# Exploring a minibinder's interface with L-threonylcarbamoyladenylate synthase

The target was L-threonylcarbamoyladenylate synthase, an enzyme involved in tRNA modification, from the Cyanobacteriota/Melainabacteria group. The binding site covered a helix and neighboring loops and strands, where hydrophobic side chains sat among lysines and arginines.

Target sequence: MSALAKAINKLKAGGIIAFPTETVFGLGVLLAKPKAIHRLYRLKQRPKSKPFQILVASLRQAKTLGKFNKEAVRLAKANWPGPMTLVVNKTGGNGKVGLRVPNHRRLLRLIRLVGPLVASSANLAGEPPALSIRELRQQGLKVDYILPGRVRSGKASKVIDTTTGKIIRN

Starting binder, a helical protein of 68 residues: MTLKDALTDWELMVQFFEFADVQEKILKKKGLETDTDEFYQEAFNKFIKYKKKHGKDFDEIIKDVKGE

Backbone model:
Amino acid sequence: MSALAKAINKLKAGGIIAFPTETVFGLGVLLAKPKAIHRLYRLKQRPKSKPFQILVASLRQAKTLGKFNKEAVRLAKANWPGPMTLVVNKTGGNGKVGLRVPNHRRLLRLIRLVGPLVASSANLAGEPPALSIRELRQQGLKVDYILPGRVRSGKASKVIDTTTGKIIRN
Amino acid sequence: MTLKDALTDWELMVQFFEFADVQEKILKKKGLETDTDEFYQEAFNKFIKYKKKHGKDFDEIIKDVKGE
């Protein structure tokens, strides 16, 4: 069974996977799996941490989850796929959501096959994000599968709130 | 409002999962299964009613119940 097939099976079963991105290792679960999101929430020791992001495969997919004003569309077209998270107003209810199309071929293929991933950096609260499978395992993160691969920059994505124009993280 | 809508709203998701932790503990003491999609939908339905009943006191009550 391929690495991609193993990741798909674990995600559909409500599992948490770890995966490389072009920035740092991430943790992710299917948006369609409340149990999995609850497990990720517990693993990251929310509520004292940052909101989860949602990884999507395209701007079209992002628009099903968030409202994109002219600035958000301009930034997405200029930077996606890539290491930029755009905070936008949600399409359902009140609130904001952070969205990103990552620049990592295997990860994009996974998202296209299974849908959006609710994601966070691969670390326990207060620890730096893992940059390798070794670091991931040394932190003792309890995940159901680790998608093989390497990160690139080792620097977390930029985060821009497109509703205010504020740079949240450079 | 649906469960999916709440799970994309960070503040509501936090409140819901704090509530769901309490529901899980209660049902597990009764020997009932909590590792199901049905549990989350039923917990969500109760969460909405409980939030409406207790209003602004919701967060404090859940914190006290969890011993936090």

In the starting model, the binder's Leu7, Phe17 and Tyr40 lay against a target helix bearing Pro34, Ile37, His38 and Tyr41. The binder's Asp5, Thr8 and Asp9 gathered around target Lys90, while binder Trp10 rested on the target loop containing Pro51 and Phe52.

A script chose the mutations, and each variant was built on and compared with the current lead, the best design up to that point. All structures and binding effects here were computed rather than measured, and may be mistaken.

## Asp5Asn + Leu7Phe + Asp21Thr

The Asp5Asn + Leu7Phe + Asp21Thr variant showed greatly reduced predicted binding. In the lead, binder Asp5 made a backbone hydrogen bond with target Lys90, Leu7 touched target Pro34 and Ile37, and Asp21 engaged target His38 and Arg42. A bulkier side chain at position 7 or the loss of negative charge could have hurt, but the variant had no reliable bound structure to inspect.

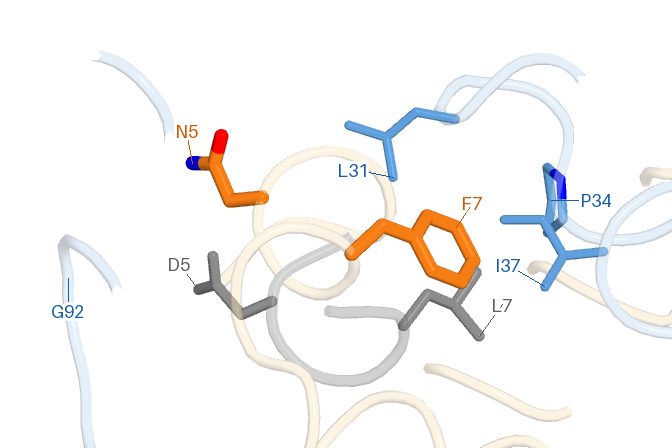
Binder mutations Leu7Phe and Asp5Asn, with old side chains in gray and new ones in orange, near target Leu31, Pro34, Ile37 and Gly92 in blue. Only one of the repeated predictions is pictured each time, with dashes for its possible hydrogen bonds; the description keeps to bonds found in a majority of the models.

## Asp9Ser

When Asp9Ser was applied, binding was predicted to stay about the same. Serine lay against target Lys90 just as aspartate had, suggesting that a smaller side chain could supply this loop contact. The starting design remained the lead.

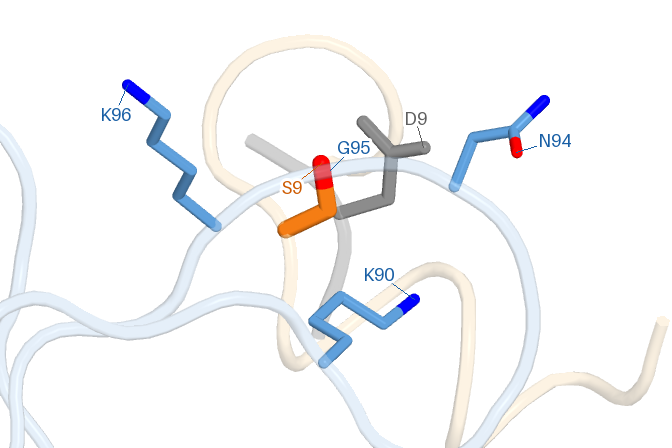
Asp9Ser beside target Lys90, Asn94, Gly95 and Lys96.

## Phe17Leu

With Phe17Leu, the binder's modelled engagement with the target was severely impaired. Phenylalanine, on the binder's second helix, had spanned target Ile37, His38 and Tyr41. Leucine lost Ile37 and touched target Lys48 as the whole binder shifted.

New salt bridges formed, but binder Leu7 also left target Ile37, and binder Met13 left target Phe52. The broad aromatic ring seemed to help seat the binder on the target helix.

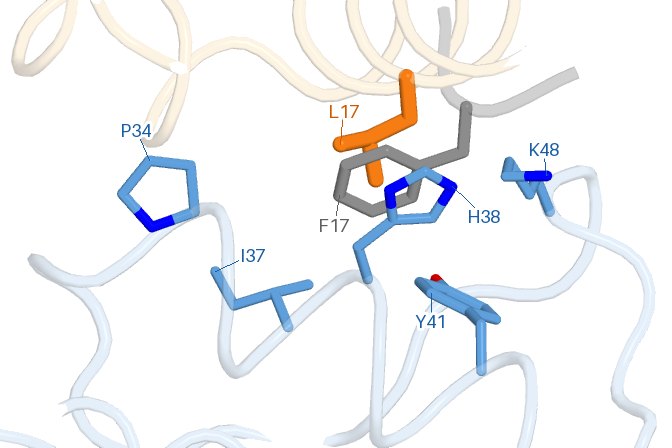
Phe17Leu with target Pro34, Ile37, His38, Tyr41 and Lys48.

## Lys4Thr

The Lys4Thr variant showed weaker computed binding. Lysine, on the binder's first helix, had only grazed target Leu31, whereas threonine packed against it, so the contacts did not explain the decline. Threonine's modest tendency to form helices was one possible cause.

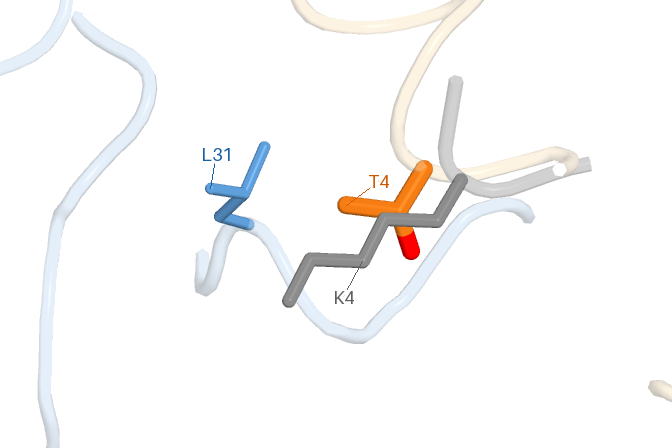
Lys4Thr next to target Leu31.

## Thr8Ile + Phe17Leu + Val22Pro

When Thr8Ile + Phe17Leu + Val22Pro was introduced, binding was expected to weaken sharply, and the binder's placement became uncertain. Isoleucine lacked the hydroxyl of Thr8, which had hydrogen-bonded to target Lys90, and Phe17Leu had already fared badly alone. Binder Val22 had no consistent target contact, but proline lacks a backbone amide hydrogen and could have distorted the second helix.

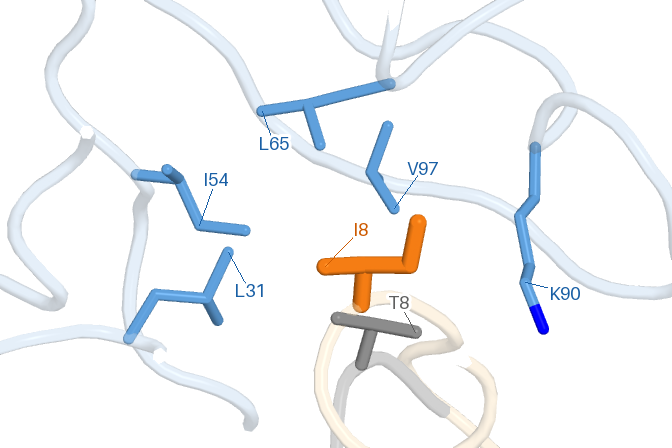
Thr8Ile among target Leu31, Ile54, Leu65, Lys90 and Val97.

## Lys4Gln + Leu7Ile + Phe17Met

Once the binder took on Lys4Gln + Leu7Ile + Phe17Met, its predicted engagement fell steeply, and no dependable complex emerged. Binder Leu7 and Phe17 had both rested on target Ile37. Their replacements were still hydrophobic, hinting that shape mattered too, although this variant could not separate the three mutations.

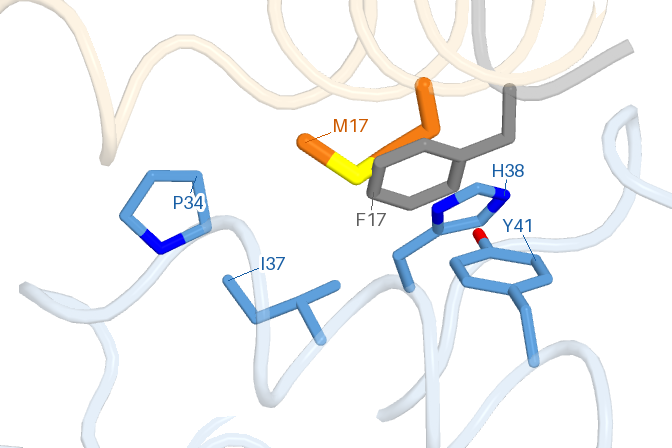
Phe17Met with target Pro34, Ile37, His38 and Tyr41.

## Leu7Asp

The Leu7Asp variant showed far poorer predicted binding and could not be positioned with confidence. Leucine had covered the nonpolar surface of target Pro34 and Ile37. Aspartate probably gave up that packing while bringing in a charge that would be costly to bury.

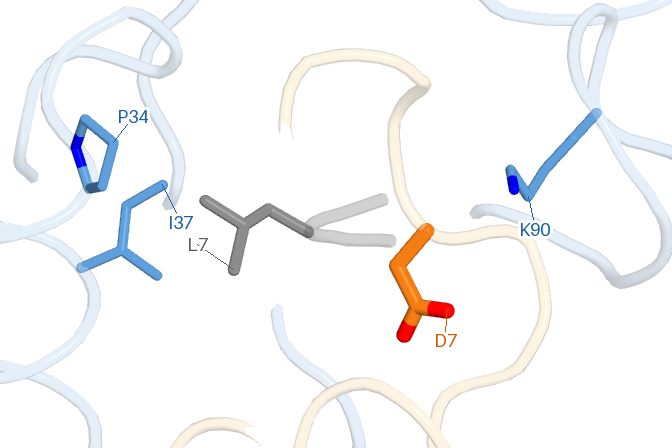
Leu7Asp, laid onto the earlier design's pose, near target Pro34, Ile37 and Lys90.

## Leu7Ala + Asp9Val + Asp35Asn

When Leu7Ala + Asp9Val + Asp35Asn was applied, computed binding weakened greatly, leaving no clear binding mode. Alanine offered less surface to target Pro34 and Ile37, valine removed a charge beside target Lys90, and asparagine could not keep binder Asp35's salt bridge to target Lys35. Any of these might have contributed. The starting design was still the current lead.

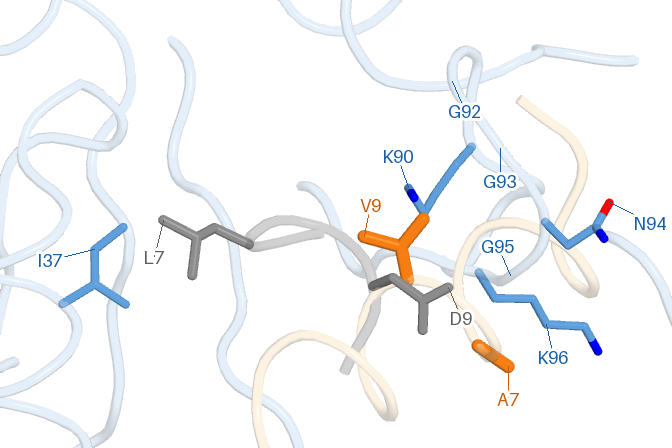
Leu7Ala and Asp9Val, superimposed on the earlier design's pose, near target Ile37, Lys90, Asn94 and Lys96.

## Lys4Gln + Thr8Ile + Asp21Glu

With Lys4Gln + Thr8Ile + Asp21Glu, the binder's predicted engagement was enhanced, and all three mutations were carried forward. Binder Gln4 settled against target Leu31. Ile8 gave up threonine's hydrogen bond to target Lys90 but stayed against that residue and reached target Leu31 and Val97, nonpolar partners that suit isoleucine.

On the binder's second helix, the longer Glu21 kept the hydrogen bond to target His38, added packing there, and switched its salt bridge from target Arg42 to Arg46. Binder Asp9 also gained a salt bridge to target Lys90. No single mutation could be credited with the improvement.

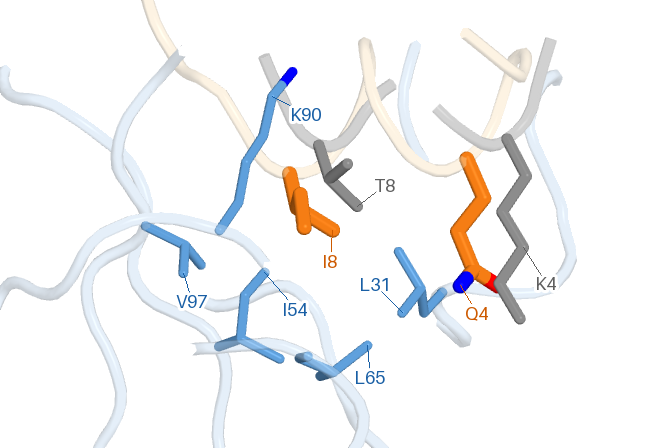
Thr8Ile and Lys4Gln with target Leu31, Ile54, Leu65, Lys90 and Val97.

## Leu3Ala + Glu18Asp + Tyr40Pro

The Leu3Ala + Glu18Asp + Tyr40Pro variant showed much weaker modelled binding than the new lead, with no trustworthy bound arrangement. Binder Leu3 had touched target Pro34, Glu18 had engaged target Tyr41 and Arg46, and Tyr40 had covered target Pro34, Lys35 and His38. Shorter side chains may have fallen short of these partners, and proline may also have disrupted the binder's third helix.

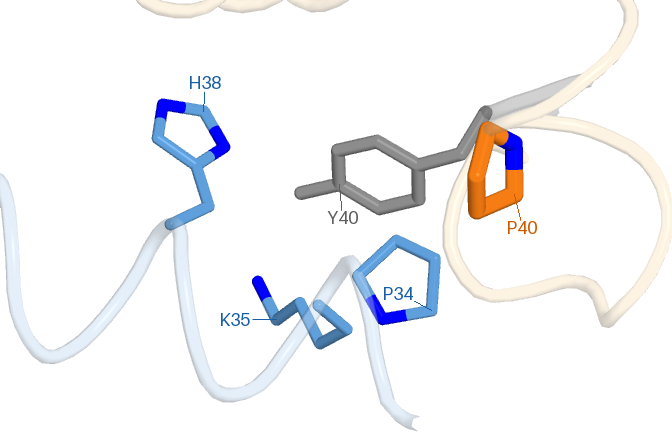
Tyr40Pro, placed on the earlier design's pose, beside target Pro34, Lys35 and His38.

## Trp10Met

When Trp10Met was introduced, binding was predicted to strengthen, and this variant became the current lead. Tryptophan had lain along the target loop from Ser49 to Phe52. Methionine kept target Pro51 and reached Val87, Lys96 and Val97 on the target's strands, with a backbone-to-backbone hydrogen bond to Lys96.

The slimmer, flexible side chain apparently let the binder's loop fit against the strands. Binder Ile8 also gained target Leu65, and binder Val14 and Glu18 met target Lys48, although binder Glu24 lost its salt bridge to target Arg42.

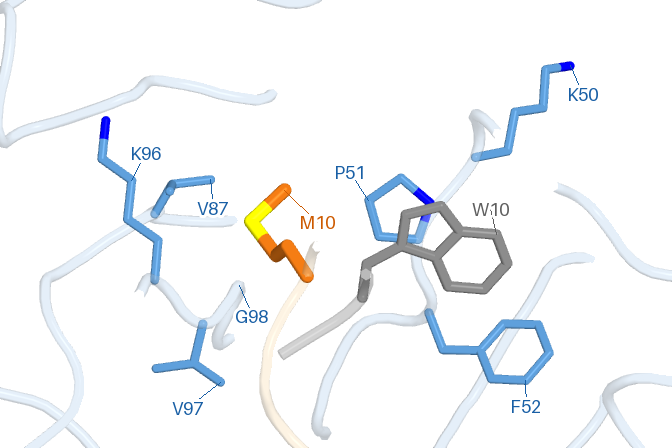
Trp10Met among target Pro51, Phe52, Val87, Lys96 and Val97.

## Asp37Glu

After the binder took on Asp37Glu, its expected engagement was roughly preserved. Aspartate, on the third helix, had no lasting target partner, while the longer glutamate touched target Lys35. That contact brought no clear benefit, and the mutation was not kept.

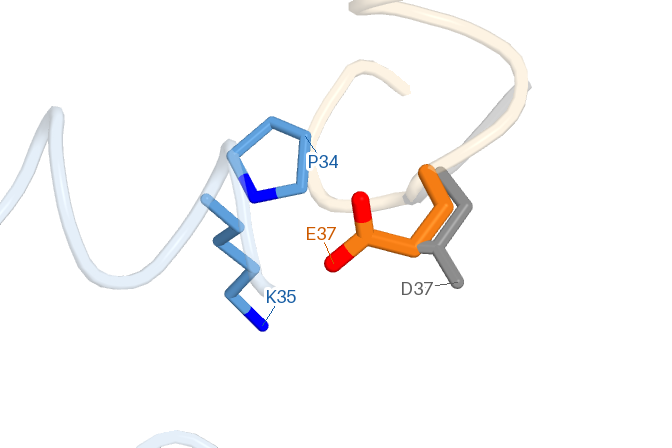
Asp37Glu near target Pro34 and Lys35.

## Asp9Ser + Glu18Gln + Ala20Met

The Asp9Ser + Glu18Gln + Ala20Met variant showed reduced predicted binding. Binder Ser9 exchanged the salt bridge with target Lys90 for a hydrogen bond to the backbone of target Asn94. Gln18 lost glutamate's hydrogen bond to target Tyr41 and its salt bridge to target Lys48. Binder Met20 added packing against target His38, but the lost charge pairs plausibly outweighed it.

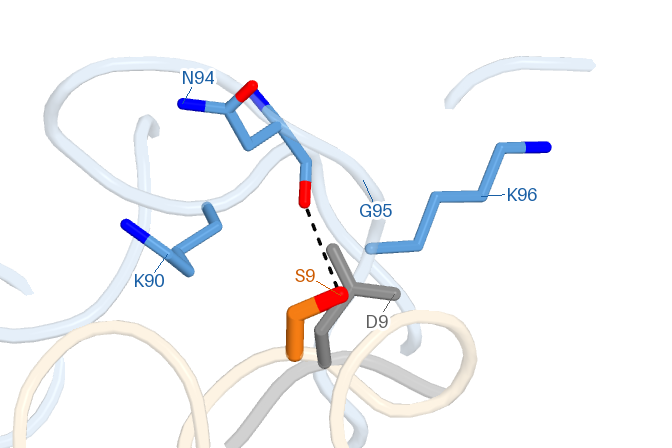
Asp9Ser with target Lys90, Asn94, Gly95 and Lys96.

## Asp5Ala + Asp9Trp + Glu18Met

When Asp5Ala + Asp9Trp + Glu18Met was applied, modelled binding dropped sharply, and the binder found no convincing position. Binder Asp5 and Asp9 had engaged target Lys90, and Glu18 had engaged target Tyr41 and Lys48. Replacing these acids with nonpolar residues probably spoiled the match to this basic surface, though tryptophan's bulk could also have interfered.

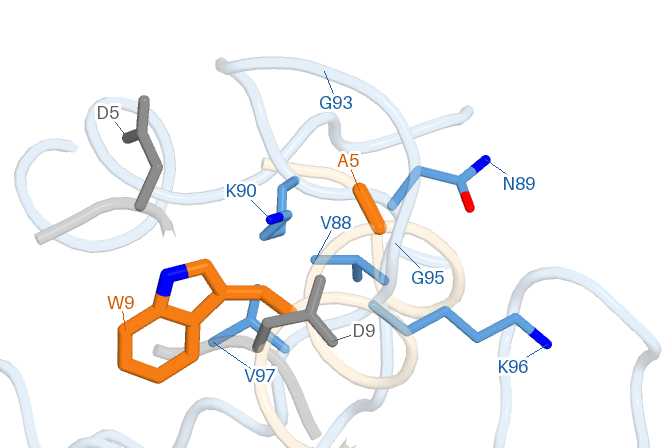
Asp9Trp and Asp5Ala, overlaid on the earlier design's pose, near target Asn89, Lys90, Lys96 and Val97.

## Phe17Leu on the updated lead

With Phe17Leu in the current lead, predicted engagement was greatly impaired. Leucine retained target His38 and Tyr41 but again missed target Ile37. Binder Glu18 also lost target Lys48, while binder Glu24 regained its salt bridge to target Arg42. A large penalty in both backgrounds suggested that leucine could not match the ring's reach.

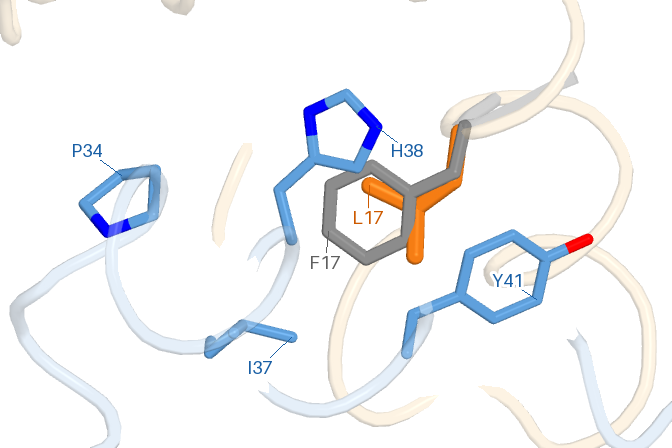
Phe17Leu beside target Pro34, Ile37, His38 and Tyr41.

## Asp9Ser on the updated lead

The Asp9Ser variant showed weaker computed binding than the current lead. Serine hydrogen-bonded to the backbone of target Asn94 but lost the salt bridge to target Lys90. Binder Asp5 also lost its hydrogen bond to that lysine, and binder Tyr40 left target Pro34.

The same mutation had been about neutral in the starting design, where Asp9 made no such salt bridge. The charge seemed to matter once the surrounding interface allowed it to pair.

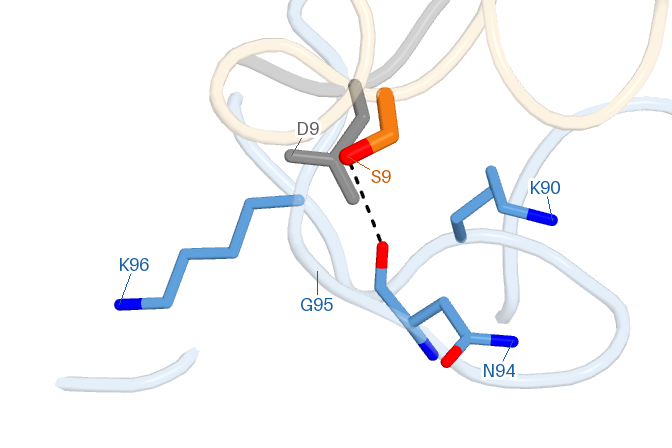
Asp9Ser near target Lys90, Asn94, Gly95 and Lys96.

## The final design

The best design carried Lys4Gln + Thr8Ile + Trp10Met + Asp21Glu. It was predicted to bind better than the starting design, and its interface was modelled with confidence.

Final sequence: MTLQDALIDMELMVQFFEFAEVQEKILKKKGLETDTDEFYQEAFNKFIKYKKKHGKDFDEIIKDVKGE

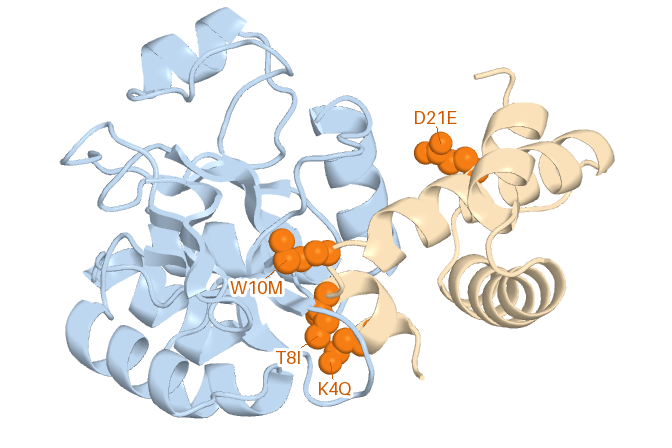
The whole final complex, with the target in pale blue, the binder in pale orange and the side chains that differ from the start as orange spheres.

## What this target wanted from a binder

The predictions favored leucine at binder position 7 and phenylalanine at 17, both against the target helix around Ile37. Toward the target's strands, they preferred flexible methionine to tryptophan at binder position 10. Hydrophobic Ile8 fitted alongside it, although that residue's benefit was seen only together with binder Gln4 and Glu21.

Around this nonpolar center, the models favored acids that paired with basic residues: binder Asp9 with target Lys90, Glu18 with target Lys48, and Glu21 with target Arg46. Of these, only Asp9 was tested alone. Binder Asp35 and Tyr40 also held the target helix, but were changed only in combinations.

The predictions argued against aspartate at binder position 7, leucine at 17, threonine at 4 and the removal of Asp9's charge once it was paired. Less directly, they discouraged stripping the other interface acids or placing proline in a helix. Overall, they favored closely fitted hydrophobic side chains, bordered by acids within reach of the target's lysines and arginines.